Tuning an antibody against a bacterial carrier domain

The starting design is an antibody Fv that sits on a mostly helical patch of its target, a carrier domain-containing protein from Roseobacteraceae. A structure prediction model supplies every pose and effect described here, so all are computed and none measured.

Target: MADDVRDKVILIVQDTLRAESGRDDLLVAPEDSMDTVPEWDSLNFMRVFLSINEAFEITPDFDDAIHYTSVAKLTDFLREQVT

Starting design: VH: QVQLQQSGGGSVKPGGSLKLSCSASGFSVSTSWMSWVRQTPEKRLEWVASMWRRTYRFYPDTVKGRFTISRDTVKNIVYLQMSSLRSEDTAMYYCVRSKGHELYWGQGTTVTVSS VL: DVLLTQTPLSLPVSLGEQASISCRSSQSVLSDFFDGLIEWYLQKPGQSPKLLIYKMSERASGVPDRFSGSGSGTDFTLKISRVEAEDLGIYYCFQPLFTSPTFGGGTKLEIK

Predicted starting complex, target first:
Amino acid sequence: MADDVRDKVILIVQDTLRAESGRDDLLVAPEDSMDTVPEWDSLNFMRVFLSINEAFEITPDFDDAIHYTSVAKLTDFLREQVT
Amino acid sequence: QVQLQQSGGGSVKPGGSLKLSCSASGFSVSTSWMSWVRQTPEKRLEWVASMWRRTYRFYPDTVKGRFTISRDTVKNIVYLQMSSLRSEDTAMYYCVRSKGHELYWGQGTTVTVSS
Amino acid sequence: DVLLTQTPLSLPVSLGEQASISCRSSQSVLSDFFDGLIEWYLQKPGQSPKLLIYKMSERASGVPDRFSGSGSGTDFTLKISRVEAEDLGIYYCFQPLFTSPTFGGGTKLEIK
Repeated sequence: MADDVRDKVILIVQDTLRAESGRDDLLVAPEDSMDTVPEWDSLNFMRVFLSINEAFEITPDFDDAIHYTSVAKLTDFLREQVT
Repeated sequence: QVQLQQSGGGSVKPGGSLKLSCSASGFSVSTSWMSWVRQTPEKRLEWVASMWRRTYRFYPDTVKGRFTISRDTVKNIVYLQMSSLRSEDTAMYYCVRSKGHELYWGQGTTVTVSS
Repeated sequence: DVLLTQTPLSLPVSLGEQASISCRSSQSVLSDFFDGLIEWYLQKPGQSPKLLIYKMSERASGVPDRFSGSGSGTDFTLKISRVEAEDLGIYYCFQPLFTSPTFGGGTKLEIK
């Protein structure tokens, strides 16, 4: 399947942000980031970080935090982990 | 409408055990970020346990191995099991629910550990 | 662990004076995320803490505009431009990092 990692990232981020904000219609696109999605703020960053780590079975490590600020960065980071 | 009703405190000697209970209403503990925060006699606030989802449980080094946060999703109760208690564990213990930027606090339960 | 050091521990003021409370974190490597997370709470006697400021500088609903938060890096400040009697209590800074959330040691605001 082309880009299963990216699609999984989008789904997790979108579902997490919907749950925390109550906006069931919120959509996350491949180009989205904390800068483009108002609901993806500093507090919800932590929820997204943990949700992704749980889904990909990664032990949380804050040294990796910079990779979790956009769909693109996160996808690239996770592709390296699942090689 | 959100309420956290706590119980289970008391006095114990060093080395003893207690289990604190936090009965929640107005929301489900299974879908919420739940925590225990204690306030010492010196009025310091210390986060001592958090839980979220099935897998996430966090403890500071000061209580790790001695305290266990758990829940009963049917009864909608959060627990704090405390063992090997020390005098420095004496505090008012609060059950706390996080939603967005708001914290919802229980009424507090006193734990006293003394000889 | 991120340690938060508050100063002063006790702050006597006269009504109508400005009060300033400092909070300093021990860990600067997460400063950009930490800056966005800093919260300030007021605990009045017999009550649980109540949120005053979130995201370092945003006032919670119902909080008067005499309260303001600021800071950057490892240094954060809560200011009260004109202290009123209802402002008495213990103020805490807080960082909600989920793996090790921590409170500052508290600052007791009291009237001279």

Numbering is sequential along each chain. Binder residues are marked VH or VL, and unmarked residues belong to the target.

VH Trp33 and VH Trp52 lie against Arg47 and Leu50, while VH Arg53, VH Thr55 and VH Tyr56 make polar contacts around Ser51 and Glu54. VL Phe33 rests on Phe45 and Thr69, VL Phe98 covers Met46, Phe49, Leu50 and Phe62, and VL Lys55 forms a salt bridge with Asp41. Each round is compared with the baseline, the best design so far, and its substitutions are kept only if they improve on it.

Round 1. VH Trp52 touches Arg47 and Leu50, and VH Tyr56 lies against Leu50 and Glu54, hydrogen bonding to their backbone. What are VH W52Q and VH Y56I likely to do to binding?

Result: Likely diminish it. The model cannot place the variant reliably. Giving up both aromatic rings probably removes too much cover from Leu50.

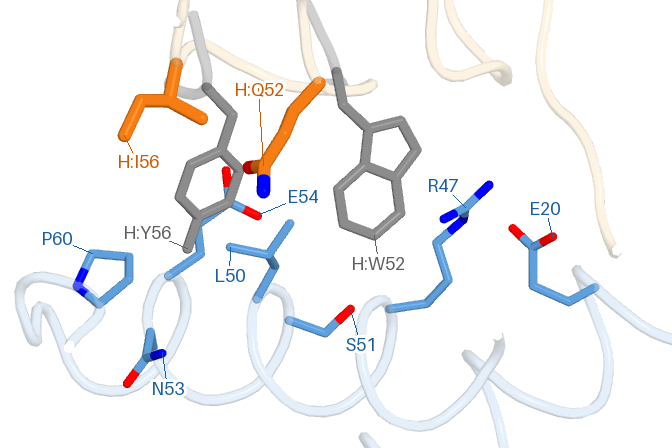
VH W52Q and VH Y56I overlaid on the earlier pose near Arg47, Leu50 and Glu54, with old side chains gray, new ones orange and the target blue. Each close-up shows one of several predicted models, with close polar atoms joined by dashes; the text counts only contacts that most of the models share.

Round 2. VH Trp52 still meets Arg47 and Leu50, and VL Phe33 meets Phe45 and Thr69. How do VH W52Y and VL F33I affect complex formation?

Result: Complex formation is predicted to be favoured, and this becomes the baseline. VH Tyr52 keeps the old contacts and adds a hydrogen bond to Ser51, while VL Ile33 meets Ala65. The neighbouring VH backbone gains bonds to Glu54. A closer fit of that loop may help, though either substitution could be responsible.

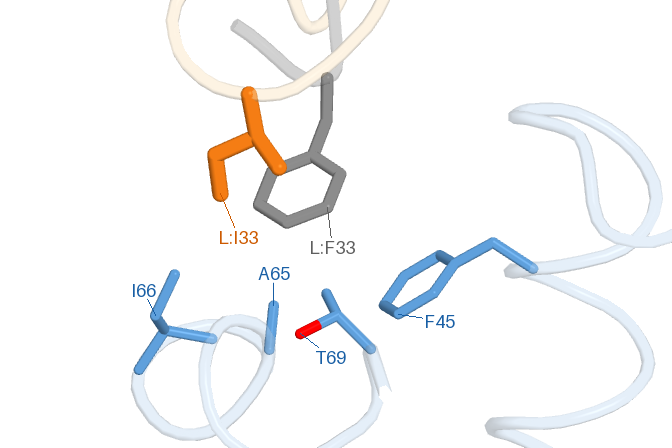
VL F33I beside Phe45, Ala65 and Thr69.

Round 3. VH Gly100 bonds to Glu20 through its backbone, and VL Phe98 has no steady contact in the new baseline. Would VH G100F with VL F98Y be a gain or a loss for binding?

Result: A large predicted loss. VH Phe100 only grazes Glu20 and nearby residues, without the backbone bond, and VL Tyr98 just brushes Met46. A ring may not fit where glycine approaches so closely.

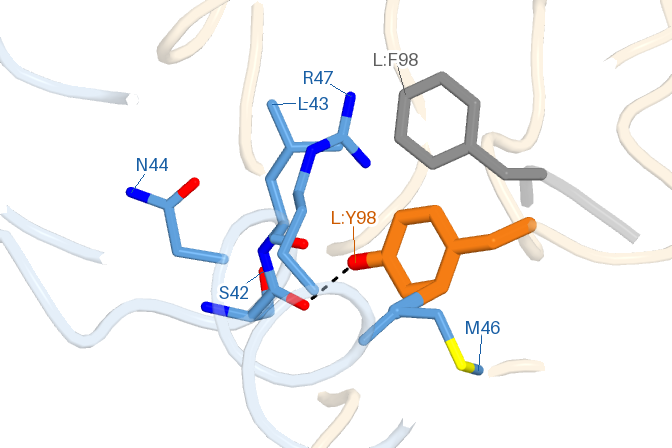
VL F98Y near Leu43, Met46 and Arg47.

Round 4. VH Gly100 holds Glu20, and VL Leu97 skims Met46. After VH G100I and VL L97M, does the binder attach better?

Result: No, it is predicted to attach far less well. No dependable pose emerges. Branched isoleucine could restrict a backbone that needs glycine's freedom, although the methionine may contribute.

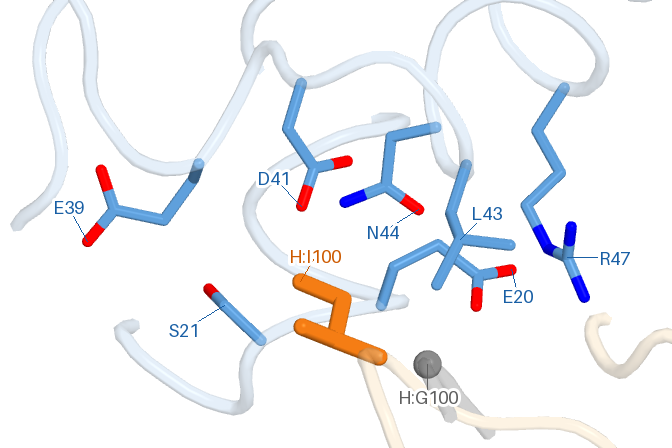
VH G100I near Glu20, Asn44 and Arg47.

Round 5. VH Tyr56 lies against Leu50, Glu54 and Pro60, while VL Phe98 lacks a steady partner. What consequence do VH Y56K and VL F98W have?

Result: Predicted binding becomes much weaker. The pose is too uncertain to read. Lysine might seem suited to Glu54, but it cannot reproduce tyrosine's flat face, and tryptophan may add unwelcome bulk.

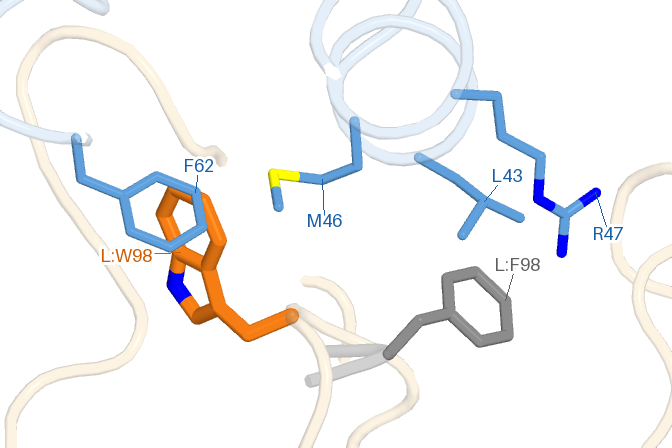
VL F98W overlaid on the earlier pose near Met46 and Phe62.

Round 6. Neither VH Ser32 nor VL Thr99 has a steady target contact. Is VH S32Y with VL T99S an upgrade or a downgrade?

Result: A predicted upgrade, and both are carried forward. VH Tyr32 reaches Ala19, resting against it and hydrogen bonding to its backbone. VL Ser99 remains unengaged, so the tyrosine's longer reach is the likelier explanation, though it is not tested alone.

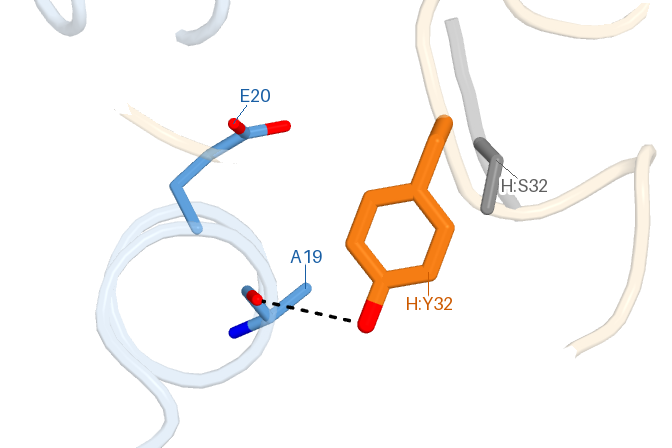
VH S32Y beside Ala19 and Glu20.

Round 7. VH Thr31 brushes Ala19, and VH Thr55 bonds to Glu54 through both backbone and side chain. What are VH T31S and VH T55Q likely to do to binding?

Result: Likely reduce it. VH Ser31 still brushes Ala19. VH Gln55 stays against Glu54 and keeps the backbone bond but loses the side-chain one, while VH Arg54 gains a salt bridge there. Threonine's short hydroxyl may be better placed than a long, flexible amide.

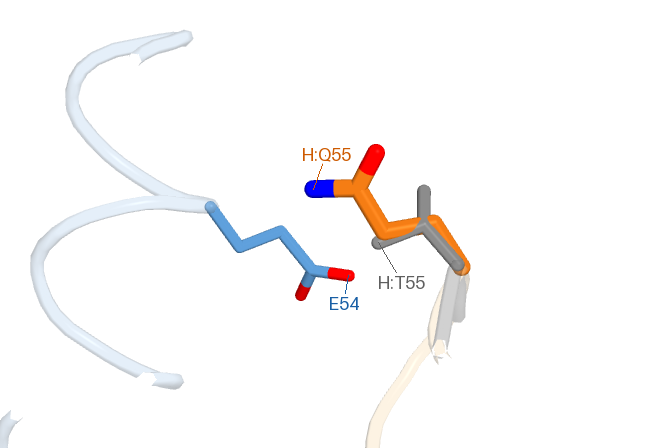
VH T55Q beside Glu54.

Round 8. The backbone of VH Gly100 bonds to Glu20, and VL Phe34 contacts Phe45 and Phe62. How do VH G100E and VL F34Y affect complex formation?

Result: Complex formation is predicted to be disfavoured. VH Glu100 bonds to Glu20, Asn44 and Arg47, but brings its negative charge close to that of Glu20. VL Tyr34 shifts to Met46, and VH Tyr52 loses its Ser51 bond. Repulsion and lost aromatic contacts plausibly outweigh the new bonds.

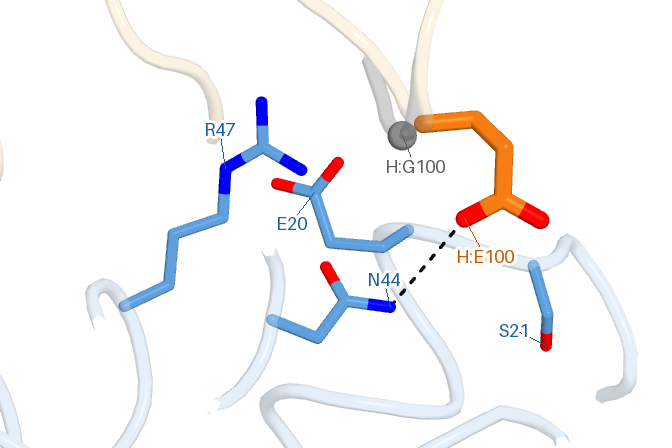
VH G100E among Glu20, Asn44 and Arg47.

Round 9. VL Asp35 has no steady contact, and VL Leu37 rests on Ser42. Would VL D35V with VL L37M be a gain or a loss?

Result: Neither, by prediction, so the baseline stays. VL Val35 grazes Ser42, and VL Met37 spreads across Ser42, Leu43 and Met46. The contacts do not explain why this brings no benefit.

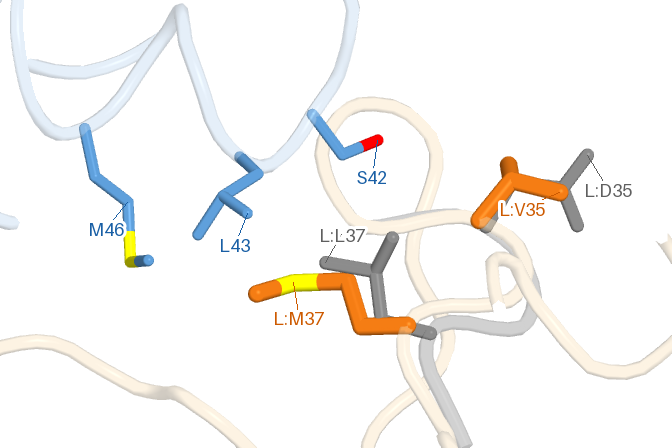
VL D35V and VL L37M near Ser42, Leu43 and Met46.

Round 10. VH Tyr52 touches Arg47 and Leu50 and bonds to Ser51, while VL Leu97 skims Met46. After VH Y52F and VL L97Y, does the binder attach better?

Result: No, predicted binding is about as before. VH Phe52 keeps the ring contacts without the hydrogen bond, and VL Tyr97 meets Phe62. The ring may matter more than its hydroxyl, unless the two substitutions offset each other.

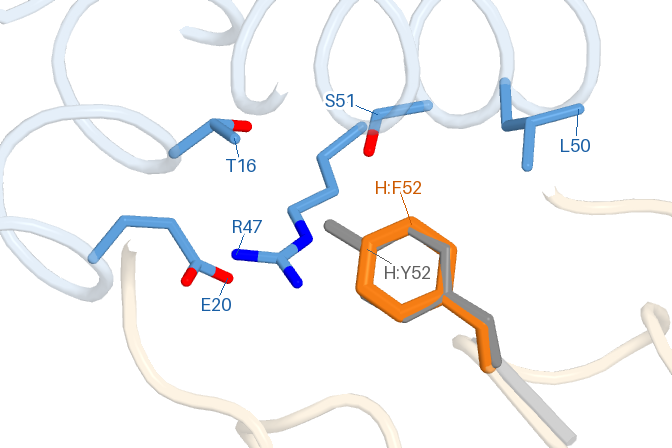
VH Y52F beside Arg47, Leu50 and Ser51.

Round 11. VH Arg53 hydrogen bonds to Thr16 and Ser51, and the backbone of VH Arg54 bonds to Glu54. What consequence do VH R53Y and VH R54Q have?

Result: Binding is expected to become much weaker. The model finds no trustworthy placement. Removing both arginines probably costs long-reaching hydrogen bond donors and attraction to an acidic target.

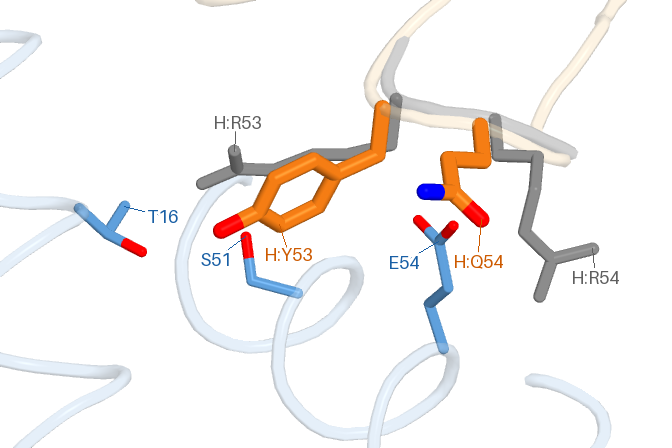
VH R53Y and VH R54Q near Thr16, Ser51 and Glu54.

Round 12. VH Tyr52 contacts Arg47, Leu50 and Ser51, and VH Ser98 lightly touches Glu20 and Arg47. Is VH Y52R with VH S98T an upgrade or a downgrade?

Result: A steep predicted downgrade, with no reliable pose. Arginine would replace the ring with a positive charge near Arg47, a plausible penalty, though the threonine's share is unknown.

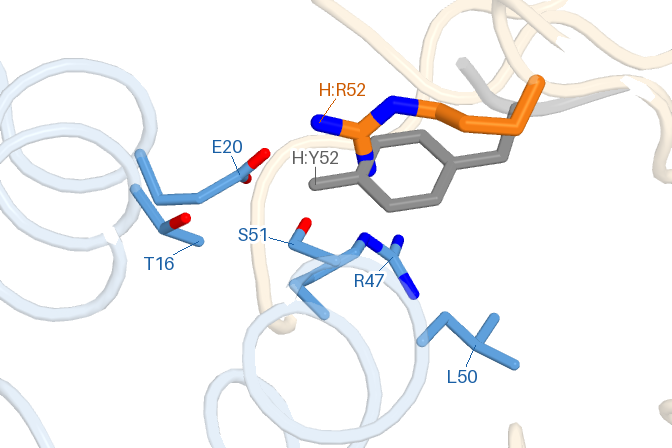
VH Y52R overlaid on the earlier pose near Arg47, Leu50 and Ser51.

Round 13. VH Trp33 lies against Leu50, and VL Phe98 grazes Met46. What are VH W33E and VL F98P likely to do to binding?

Result: Likely enhance it, and the pair enters the baseline. VH Glu33 makes no steady contact, but VL Pro98 settles against Met46 and Leu50. VL Leu30 meets Phe62, while VL Leu37 leaves Ser42. Shedding two bulky rings may let compact proline fit the hydrophobic surface, although neither substitution is isolated.

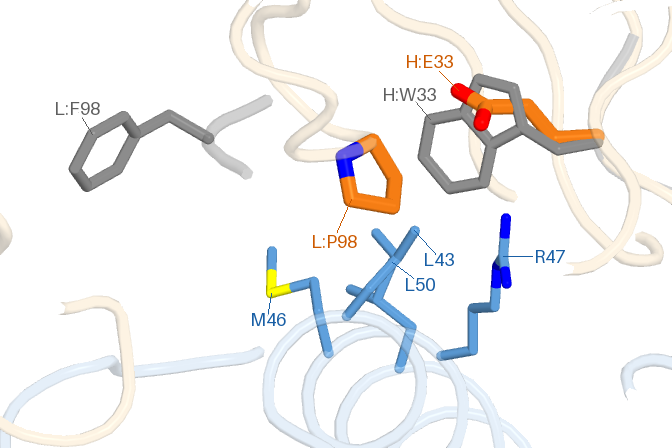
VH W33E and VL F98P near Met46 and Leu50, with the old binder overlaid on the new pose.

Round 14. VL Glu39 brushes Leu43, and VL Pro96 sits against it. How do VL E39S and VL P96K affect complex formation?

Result: Complex formation is predicted to be strongly disfavoured. VL Ser39 has no steady contact, and VL Lys96 only skims Leu43. Despite some new contacts elsewhere, VH Phe58 leaves Leu50 and VL Leu30 leaves Phe62. Proline's rigidity may be what holds this loop in shape.

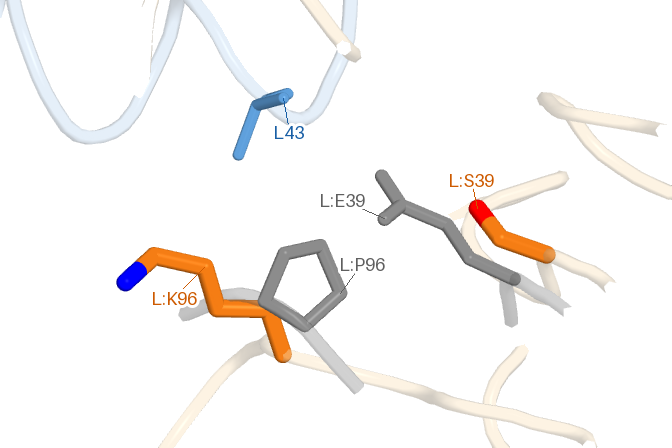
VL E39S and VL P96K near Leu43.

Round 15. The backbone of VH Gly100 bonds to Glu20 and Arg47, and VL Pro96 rests on Leu43. Would VH G100Q with VL P96Y be a gain or a loss?

Result: A large modelled loss. VH Gln100 keeps only part of the Glu20 bonding and none to Arg47. VL Tyr96 reaches Leu43 and Met46, but VH His101 loses its bond to Asp41, and the same Leu50 and Phe62 contacts disappear. Both loops probably depend on the backbone shapes that glycine and proline allow.

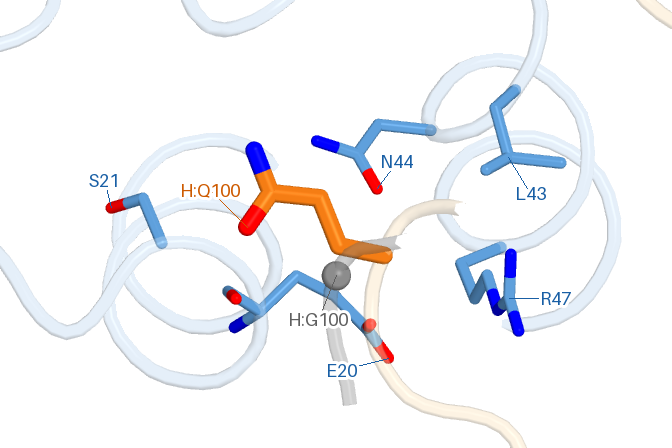
VH G100Q near Glu20 and Arg47.

Round 16. VH Tyr32 engages Ala19, and VL Ile33 now touches Met34, Phe45, Ala65 and Thr69. After VH Y32W and VL I33L, does the binder attach better?

Result: No, it is predicted to attach about as before, so the baseline stands. VH Trp32 preserves the Ala19 contact and backbone bond. VL Leu33 keeps only Ala65, and VH Lys99 leaves Glu20. Both sites seem to tolerate similar side chains.

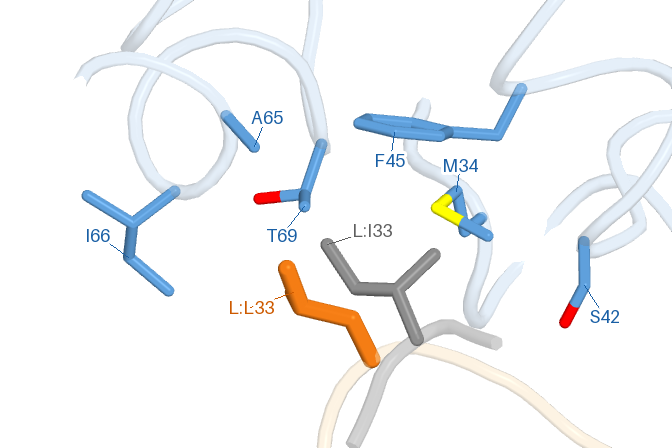
VL I33L near Met34, Phe45, Ala65 and Thr69.

The best design overall comes from round 13, carrying VH S32Y, W33E and W52Y with VL F33I, F98P and T99S. Its modelled interface is confident, and it is predicted to bind far better than the start.

Final design: VH: QVQLQQSGGGSVKPGGSLKLSCSASGFSVSTYEMSWVRQTPEKRLEWVASMYRRTYRFYPDTVKGRFTISRDTVKNIVYLQMSSLRSEDTAMYYCVRSKGHELYWGQGTTVTVSS VL: DVLLTQTPLSLPVSLGEQASISCRSSQSVLSDIFDGLIEWYLQKPGQSPKLLIYKMSERASGVPDRFSGSGSGTDFTLKISRVEAEDLGIYYCFQPLPSSPTFGGGTKLEIK

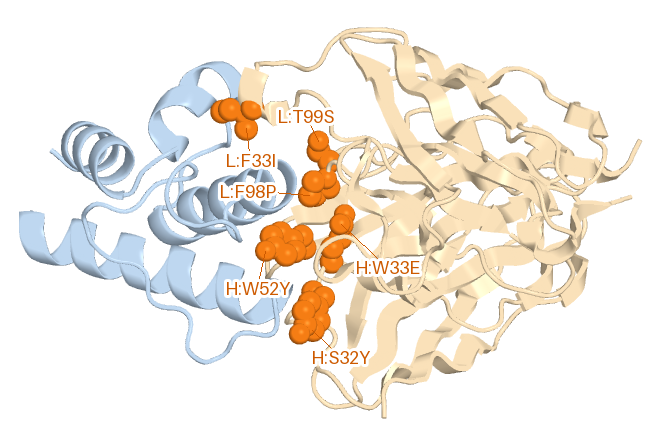
The final complex, with the target pale blue, the binder pale orange and side chains changed from the start as orange spheres.

Because substitutions come in pairs, lessons about single positions are inferences. On the VH side, the predictions favour aromatic rings at VH 52 and VH 56 around Leu50, and a ring with a hydrogen bond donor at VH 32 for Ala19. They favour VH Arg53 for Thr16 and Ser51, VH Thr55 for Glu54, and glycine at VH 100, whose backbone meets Glu20 and Arg47. On the VL side, they favour an aliphatic residue at VL 33 near Ala65, and prolines at VL 96 and VL 98 against Leu43, Met46 and Leu50. VL Lys55, never varied, pairs with Asp41.

The predictions argue against any of the side chains tried at VH 100, non-aromatic replacements at VH 52 or VH 56, removing the VH Arg53 and VH Arg54 pair, and larger residues at VL 96 or VL 98. This target appears to reward compact hydrophobic contacts and well-placed backbone bonds more than added bulk.